# Mutating a nanobody against a putative Zn-ribbon protein

The target is a putative Zn-ribbon-containing protein involved in phosphonate metabolism.

Target sequence: MSDETRDSNGTALADGDNVTVIKDLKVKGTSSTIKRGTLVKGIRLTGNPDAVECRVEKIKGLVLRTEFLKKA

Starting nanobody, numbered sequentially along its chain: QLQLVESGGGLVQPGGSLRLSCEASGFTFRINDYAWYRQAPGKQRELVAFISKSGSTKYADSVKGRFTISRDNAKNTVYLQMNSLRPEDTAIYYCAKMDLSRDEVTRMYWGKGTPVTVSS

Predicted complex (target, then binder):
């Protein structure tokens, strides 16, 4: 139960889910920012309940913290 | 130069054991989370085991009780002890790292993999 991956509202997340980002998130090592409200499709769970893997704007392998996500 | 190098794979009989190692270099080891994934031919890569920077662990249901992930911060190495191996454990095993120490979005980094074959 406590090991489940959940969005910022406590909603369970699964592989293939879509989420929206609830605040601007800077991408480390770049000048890019993922803006609040961005739809992220097809997430993958990582084993860390606090993070998912995803692709945004053709950048693969990004790790987003689930506290900044809302299930779409 | 950032590297994750897996080793310890090989051919083993069902019921046997292997210990995989993932040696890291080119970054601060202790602040990262690590995971082992595996991919069998024709199948999607799947999570096997996870260990956080604080030492918390999580396992896929298919390996619970048989596999143990661990880390040694002094040696910059992540391990996967695999016991009671079965033919369905046959795959290429990959080490991966995640840095969640800051609010910034980061990338997962993957090693090149080490093959494991479980066959009589």
């Amino acid at each position: 139960m406590s090991d489940e991956t959940r969005d910022s509202n406590g909603t369970a997340l699964a592989d293939g889910d879509n989420v929206t980002v609830i605040k601007d998130l800077k991408v480390k090592g770049t000048s890019s920012t993922i803006k609040r409200g961005t739809l992220v499709k097809g997430i993958r769970l990582t084993g860390n309940p606090d993070a998912v893997e995803c692709r945004v704007e053709k950048i693969k392998g990004l790790v987003l913290r689930t506290e900044f996500l809302k299930k779409a | 130069q950032l590297q994750l190098v897996e080793s310890g794979g090989g051919l083993v009989q069902p019921g046997g054991s292997l210990r995989l190692s993932c040696e890291a270099s080119g970054f601060t080891f202790r602040i990262n989370d690590y995971a082992w994934y595996r991919q069998a031919p024709g199948k999607q890569r799947e999570l096997v085991a996870f260990i956080s920077k604080s030492g918390s662990t999580k396992y896929a249901d298919s390996v619970k009780g048989r596999f143990t992930i661990s880390r040694d911060n002094a040696k910059n190495t992540v391990y996967l002890q695999m016991n009671s191996l079965r033919p369905e454990d046959t795959a290429i095993y990959y080490c991966a790292k995640m840095d969640l120490s800051r609010d910034e979005v980061t990338r997962m980094y993957w090693g090149k993999g080490t093959p494991v074959t479980v066959s009589s």

All structures and binding effects here are computed, not measured.

## Step 1: V105M

Binder V105, in CDR3, nestles among target L25, V27, I34, L62 and L64. Is V105M an upgrade over the parent, the best design so far?

No, it is a predicted sideways move, so valine stays. Methionine touches the same residues and keeps the backbone hydrogen bonds to target K26 and K28. This hydrophobic patch seems to accept either size.

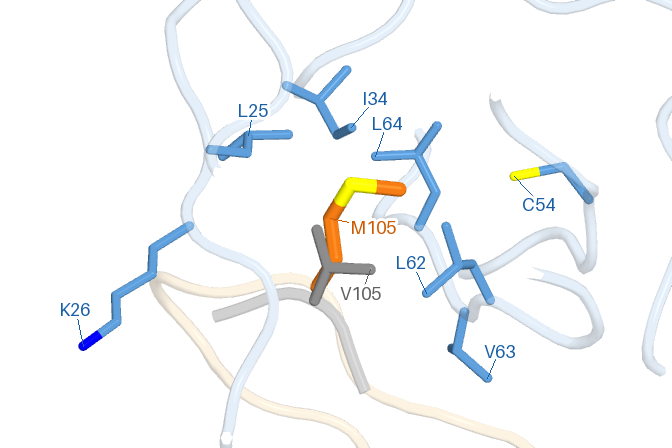
V105M, with the old side chain gray, the new one orange, and target residues including L25, I34, L62 and L64 blue. The close-ups each come from a single predicted structure, whose polar contacts are dashed; some don't hold up in repeat predictions, and the text doesn't count them.

## Step 2: M108D

Binder M108, in CDR3, lies against target E53 and V63 and pairs its backbone with G61. Does M108D leave binding intact?

No, predicted binding is severely impaired, and the parent stays. No reliable pose emerges, but repulsion between aspartate and target E53 is a plausible cause.

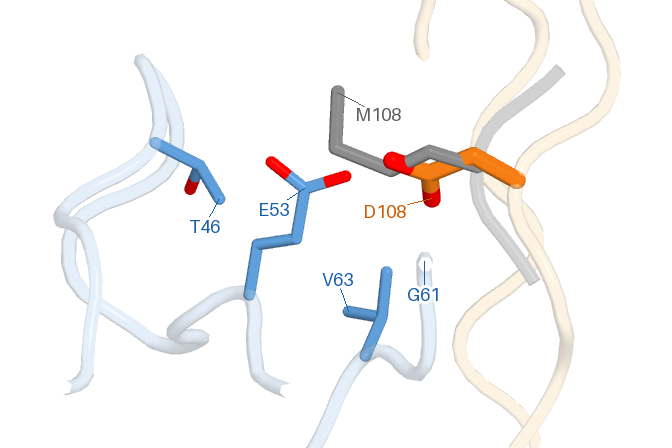
M108D with target T46, E53, G61 and V63.

## Step 3: F50Q

Binder F50, in CDR2, covers target loop residues G47 and N48. Does F50Q retain, exceed or fall short of the parent's binding?

It falls short in the prediction and is dropped. Glutamine only grazes target N48, which suggests that the ring's close fit matters.

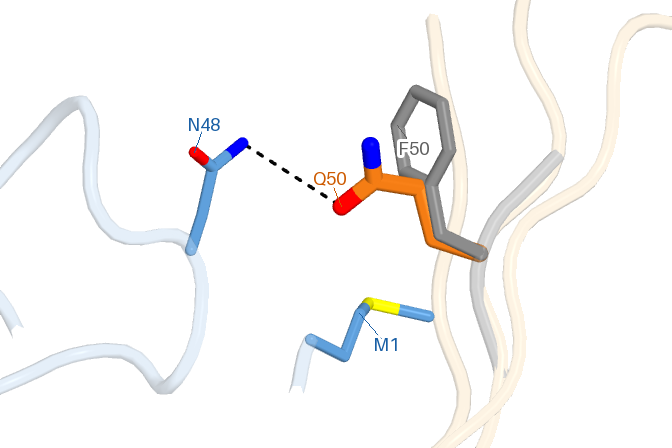
F50Q with target M1 and N48, the old binder overlaid on the new pose.

## Step 4: F50D

Aspartate now replaces the same ring over target G47 and N48. How does F50D stack up against the parent?

It trails in predicted binding, so phenylalanine stays. Aspartate finds no lasting contact, and binder D33 loses its hydrogen bond to target N48. An unpaired charge probably suits this loop poorly.

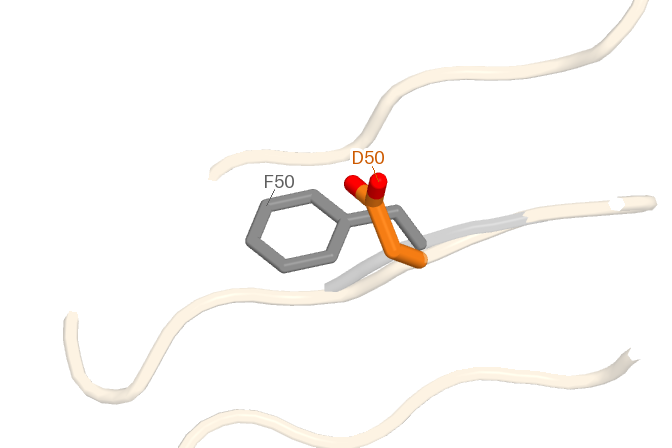
F50D, the old binder overlaid on the new pose, with no target residue near enough to draw.

## Step 5: K58R+T106V+R107M

Binder K58, in CDR2, hydrogen-bonds to target D3's backbone. In CDR3, T106 touches target K28 and pairs backbones with V63, while binder R107 skims target residues 59 to 63. Is this trio an upgrade?

No, it is a predicted downgrade and is discarded. Arginine 58 forms a salt bridge with target E4, valine keeps the backbone pairing, and methionine meets target I59 and L62. Binder V105 loses its backbone bond to target K26, which may outweigh these gains, though no single mutation can be blamed.

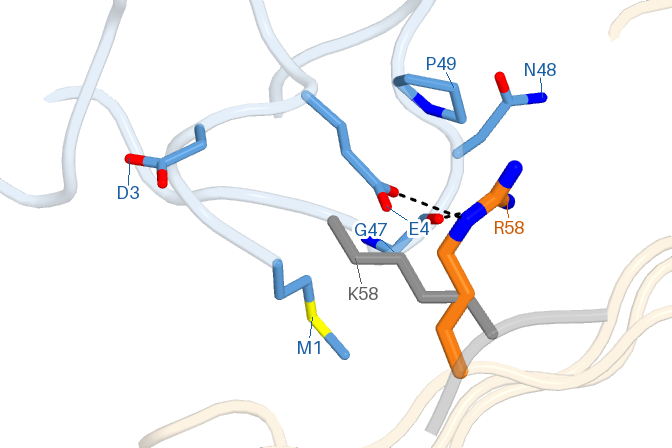
K58R with target D3, E4, G47 and P49.

## Step 6: L100Q

Binder L100, in CDR3, rests on target A51 and V63. Does L100Q leave binding intact?

Yes, predicted binding is essentially untouched, and the parent stays. Glutamine makes no stable contact, so leucine's packing appears dispensable.

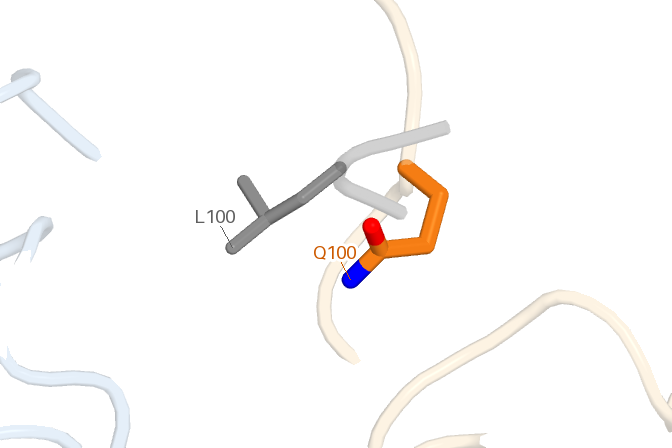
L100Q, the old binder overlaid on the new pose, with no target residue within drawing range.

## Step 7: T106Y

Binder T106 touches target K28 and shares a backbone bond with V63. Does T106Y match, beat or trail the parent?

It trails in modelled binding and is dropped. Tyrosine keeps both interactions. Binder D103 loses its salt bridge to target K23, but that also happens harmlessly in step 1, so the contacts leave this result unexplained.

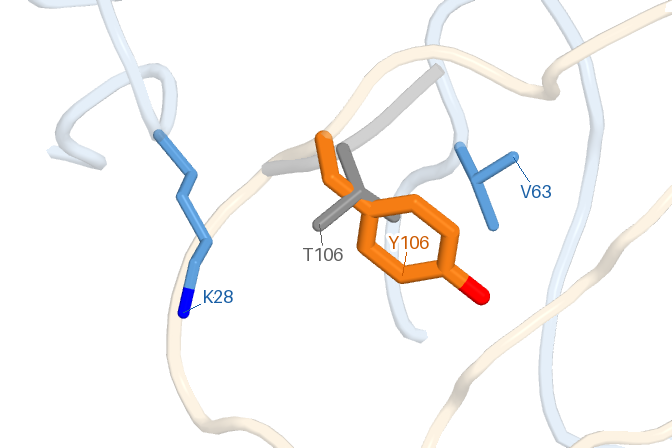
T106Y with target K28 and V63.

## Step 8: M108S

Serine replaces the binder methionine lying against target E53 and V63. How does M108S compare with the parent?

It is roughly level in predicted binding and is not adopted. Serine keeps the backbone pairing and adds hydrogen bonds to target E53 and the G61 backbone, perhaps compensating for the lost bulk.

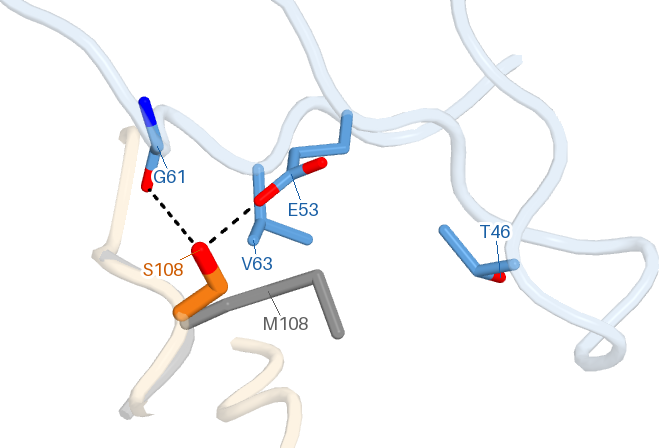
M108S with target T46, E53, G61 and V63.

## Step 9: A35Y

Binder A35, in CDR1, just reaches target T46. Is A35Y an upgrade?

No, it is a computed downgrade, so alanine stays. Tyrosine presses against target T46, while binder framework residue L47 loses contact with it. The ring may crowd an existing fit.

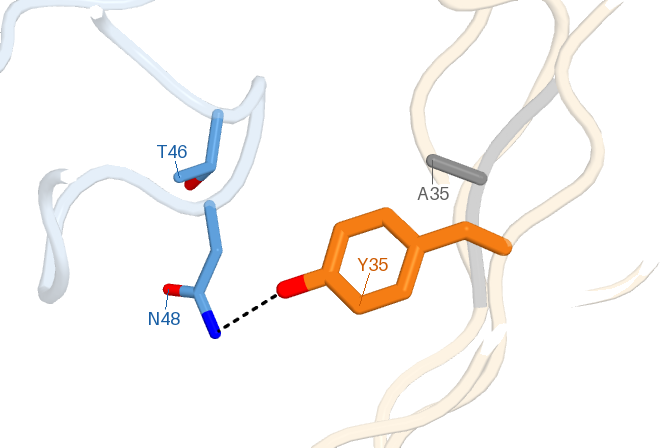
A35Y with target T46 and N48.

## Step 10: L100G+T106Y+R107Y

Binder L100 touches target A51 and V63, binder T106 touches target K28, and binder R107 brushes the strand around target L62. Does changing all three leave binding intact?

No, predicted binding suffers, and the parent stays. Tyrosine 106 contacts target K28 and V63, and tyrosine 107 reaches target V27, I59 and L62, but glycine has no steady partner. T106Y, unfavorable alone, may contribute to the loss.

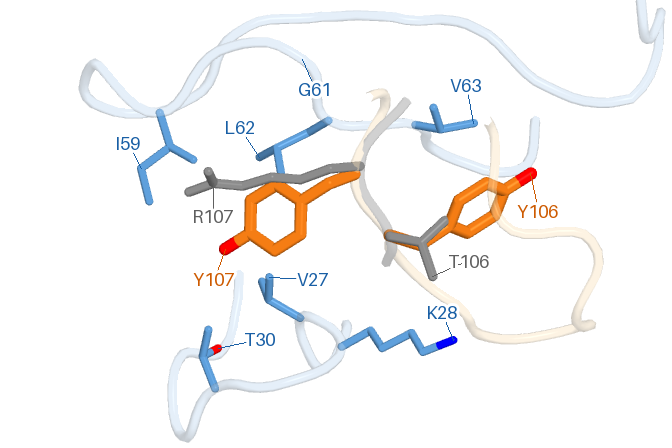
R107Y and T106Y with target V27, K28, I59, L62 and V63.

## Step 11: F50N

Asparagine replaces the binder ring covering target G47 and N48. Does F50N retain, exceed or fall short of the parent's binding?

It roughly retains it in the prediction, and the parent is unchanged. Asparagine stays against target G47 and hydrogen-bonds to the T46 backbone, a grip that may explain why it outdoes glutamine and aspartate.

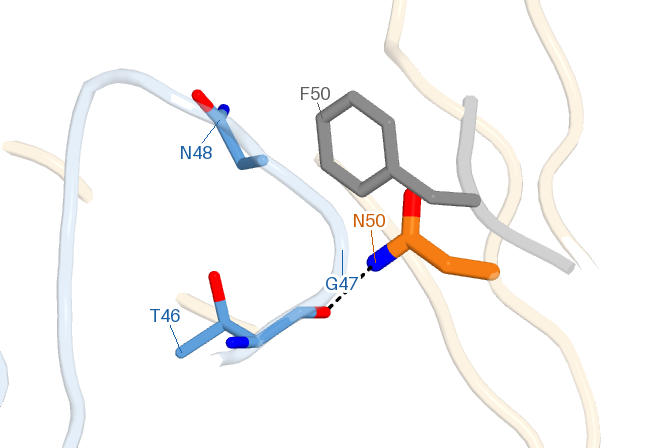
F50N with target T46, G47 and N48.

## Step 12: K58N+S101D+M108R

Binder K58 bonds to target D3's backbone, CDR3 residue S101 has no regular partner, and binder M108 contacts target E53 and V63. How does this combination stack up?

It falls behind in predicted binding and is discarded. Asparagine bonds to target G47's backbone, while aspartate and arginine form salt bridges with target K28 and E53, respectively. These attractive contacts do not explain the decline.

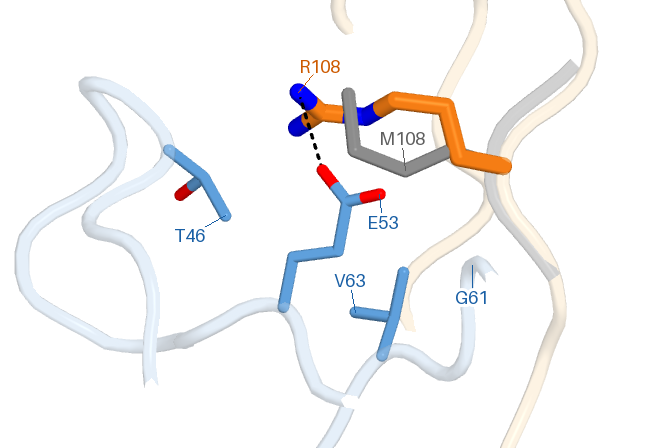
M108R with target T46, E53, G61 and V63.

## Step 13: K58H+L100T+T106W

Here the binder's lysine contacts target D3, its leucine target A51 and V63, and its threonine target K28 and V63. Is replacing them an upgrade?

No, it is a predicted sideways move, and the parent stays. Histidine meets target G47, threonine 100 makes no lasting contact, and tryptophan spreads over target A51, V63 and R65. It may cover the surface that leucine vacates.

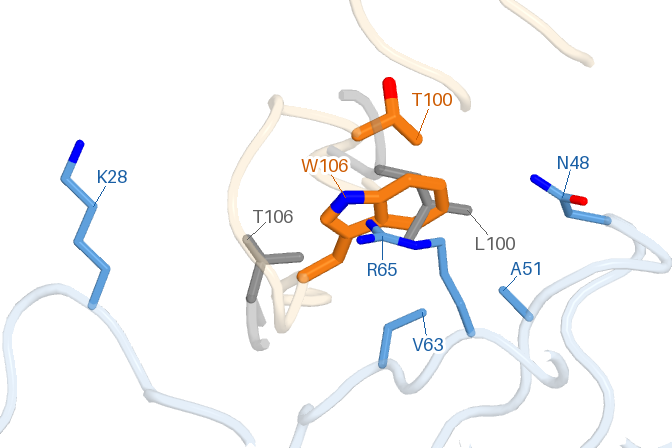
T106W and L100T with target K28, A51, V63 and R65.

## Step 14: E104Y

Binder E104, in CDR3, leans on target K28. Does E104Y leave binding intact?

Yes, and predicted binding improves, making this the new parent. Tyrosine lies against both target K26 and K28, whose long hydrocarbon stems probably suit an aromatic ring. Elsewhere, binder K58 trades its bond to target D3 for a salt bridge with E4 and a bond to the G47 backbone.

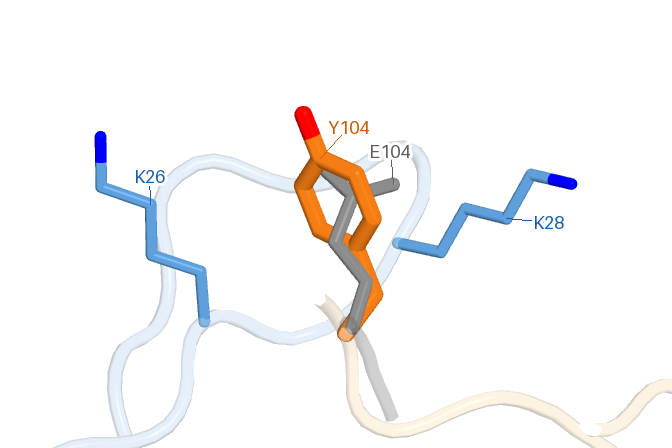
E104Y with target K26 and K28.

## Step 15: D99I+S101D+R102P

In the E104Y parent's CDR3, D99 grazes target K28 and V63, and S101 grazes target R65. Binder R102 forms a salt bridge with target E67 but sits against the like-charged R65. Does this trio match, beat or trail the parent?

It beats it in predicted binding, and all three mutations carry forward. Aspartate 101 pairs with target K28, proline's backbone accepts a hydrogen bond from target R65, and isoleucine has no steady contact. Better charge matching and a stiffer loop may help, but the contributions cannot be separated.

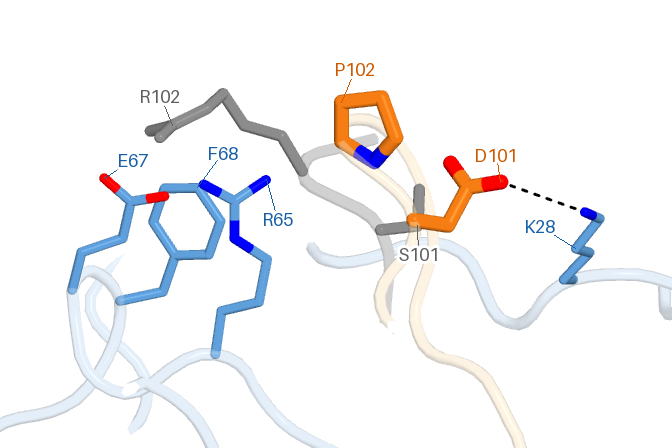
R102P and S101D with target K28, R65, E67 and F68.

## Step 16: M98F

Binder M98, in CDR3, rests on target T46 and V63. How does M98F stack up against the updated parent?

It comes out ahead in predicted binding and is kept. Phenylalanine holds both contacts and adds target N48, likely filling the space between loop and strand more fully.

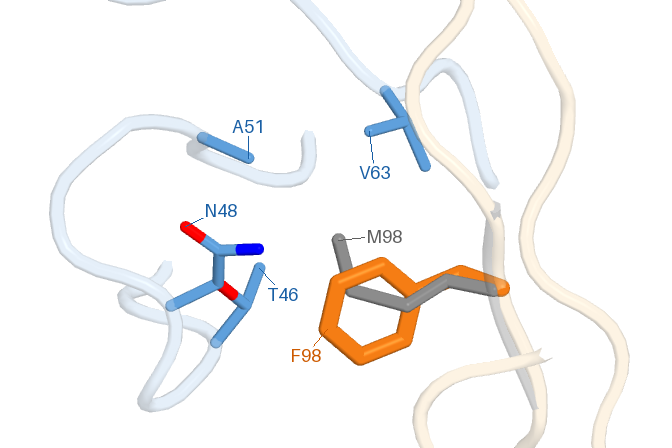
M98F with target T46, N48, A51 and V63.

## Step 17: F50K

In the parent carrying M98F, binder F50 still covers target G47 and N48. Is F50K an upgrade?

No, it is a large predicted downgrade and is rejected. Lysine touches only target G47. Binder D33 loses its bond to target N48, and binder L47 leaves target T46. As with aspartate, charge here seems to unsettle the fit.

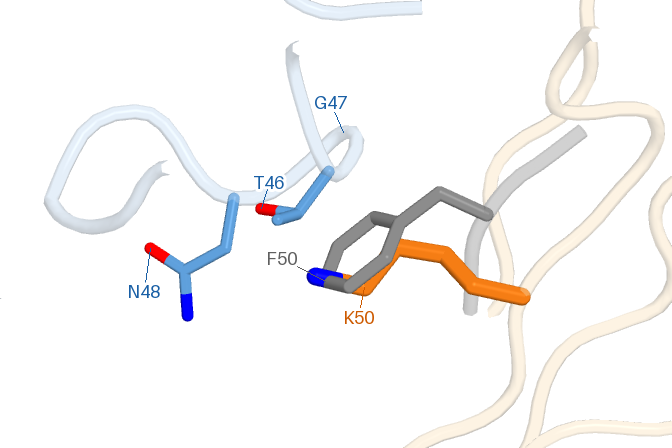
F50K with target T46, G47 and N48.

## The resulting design

The best design carries M98F+D99I+S101D+R102P+E104Y and is predicted to bind far better than the start.

Final sequence: QLQLVESGGGLVQPGGSLRLSCEASGFTFRINDYAWYRQAPGKQRELVAFISKSGSTKYADSVKGRFTISRDNAKNTVYLQMNSLRPEDTAIYYCAKFILDPDYVTRMYWGKGTPVTVSS

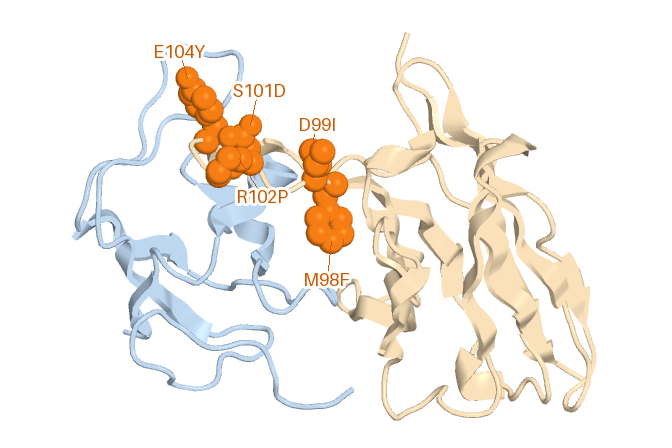
The final complex, with the target pale blue, the binder pale orange and the mutated side chains as orange spheres.

## What this target wants

The predictions favor a CDR3 whose backbone at 105, 106 and 108 pairs with target K26, K28, V63 and G61, with a hydrophobic side chain at 105 in the patch around target L25 and L62. They favor aromatic rings at binder 98, against target T46, N48 and V63, and at binder 104, against target K26 and K28. Aspartate at binder 101, facing target K28, is favored in combination with isoleucine 99 and proline 102.

Binder position 50 does best with an uncharged residue that hugs the target loop, either phenylalanine or asparagine. Position 108 accepts methionine or serine, and 100 tolerates glutamine. The predictions argue against aspartate, lysine or glutamine at 50, aspartate at 108, and tyrosine at 35 or 106.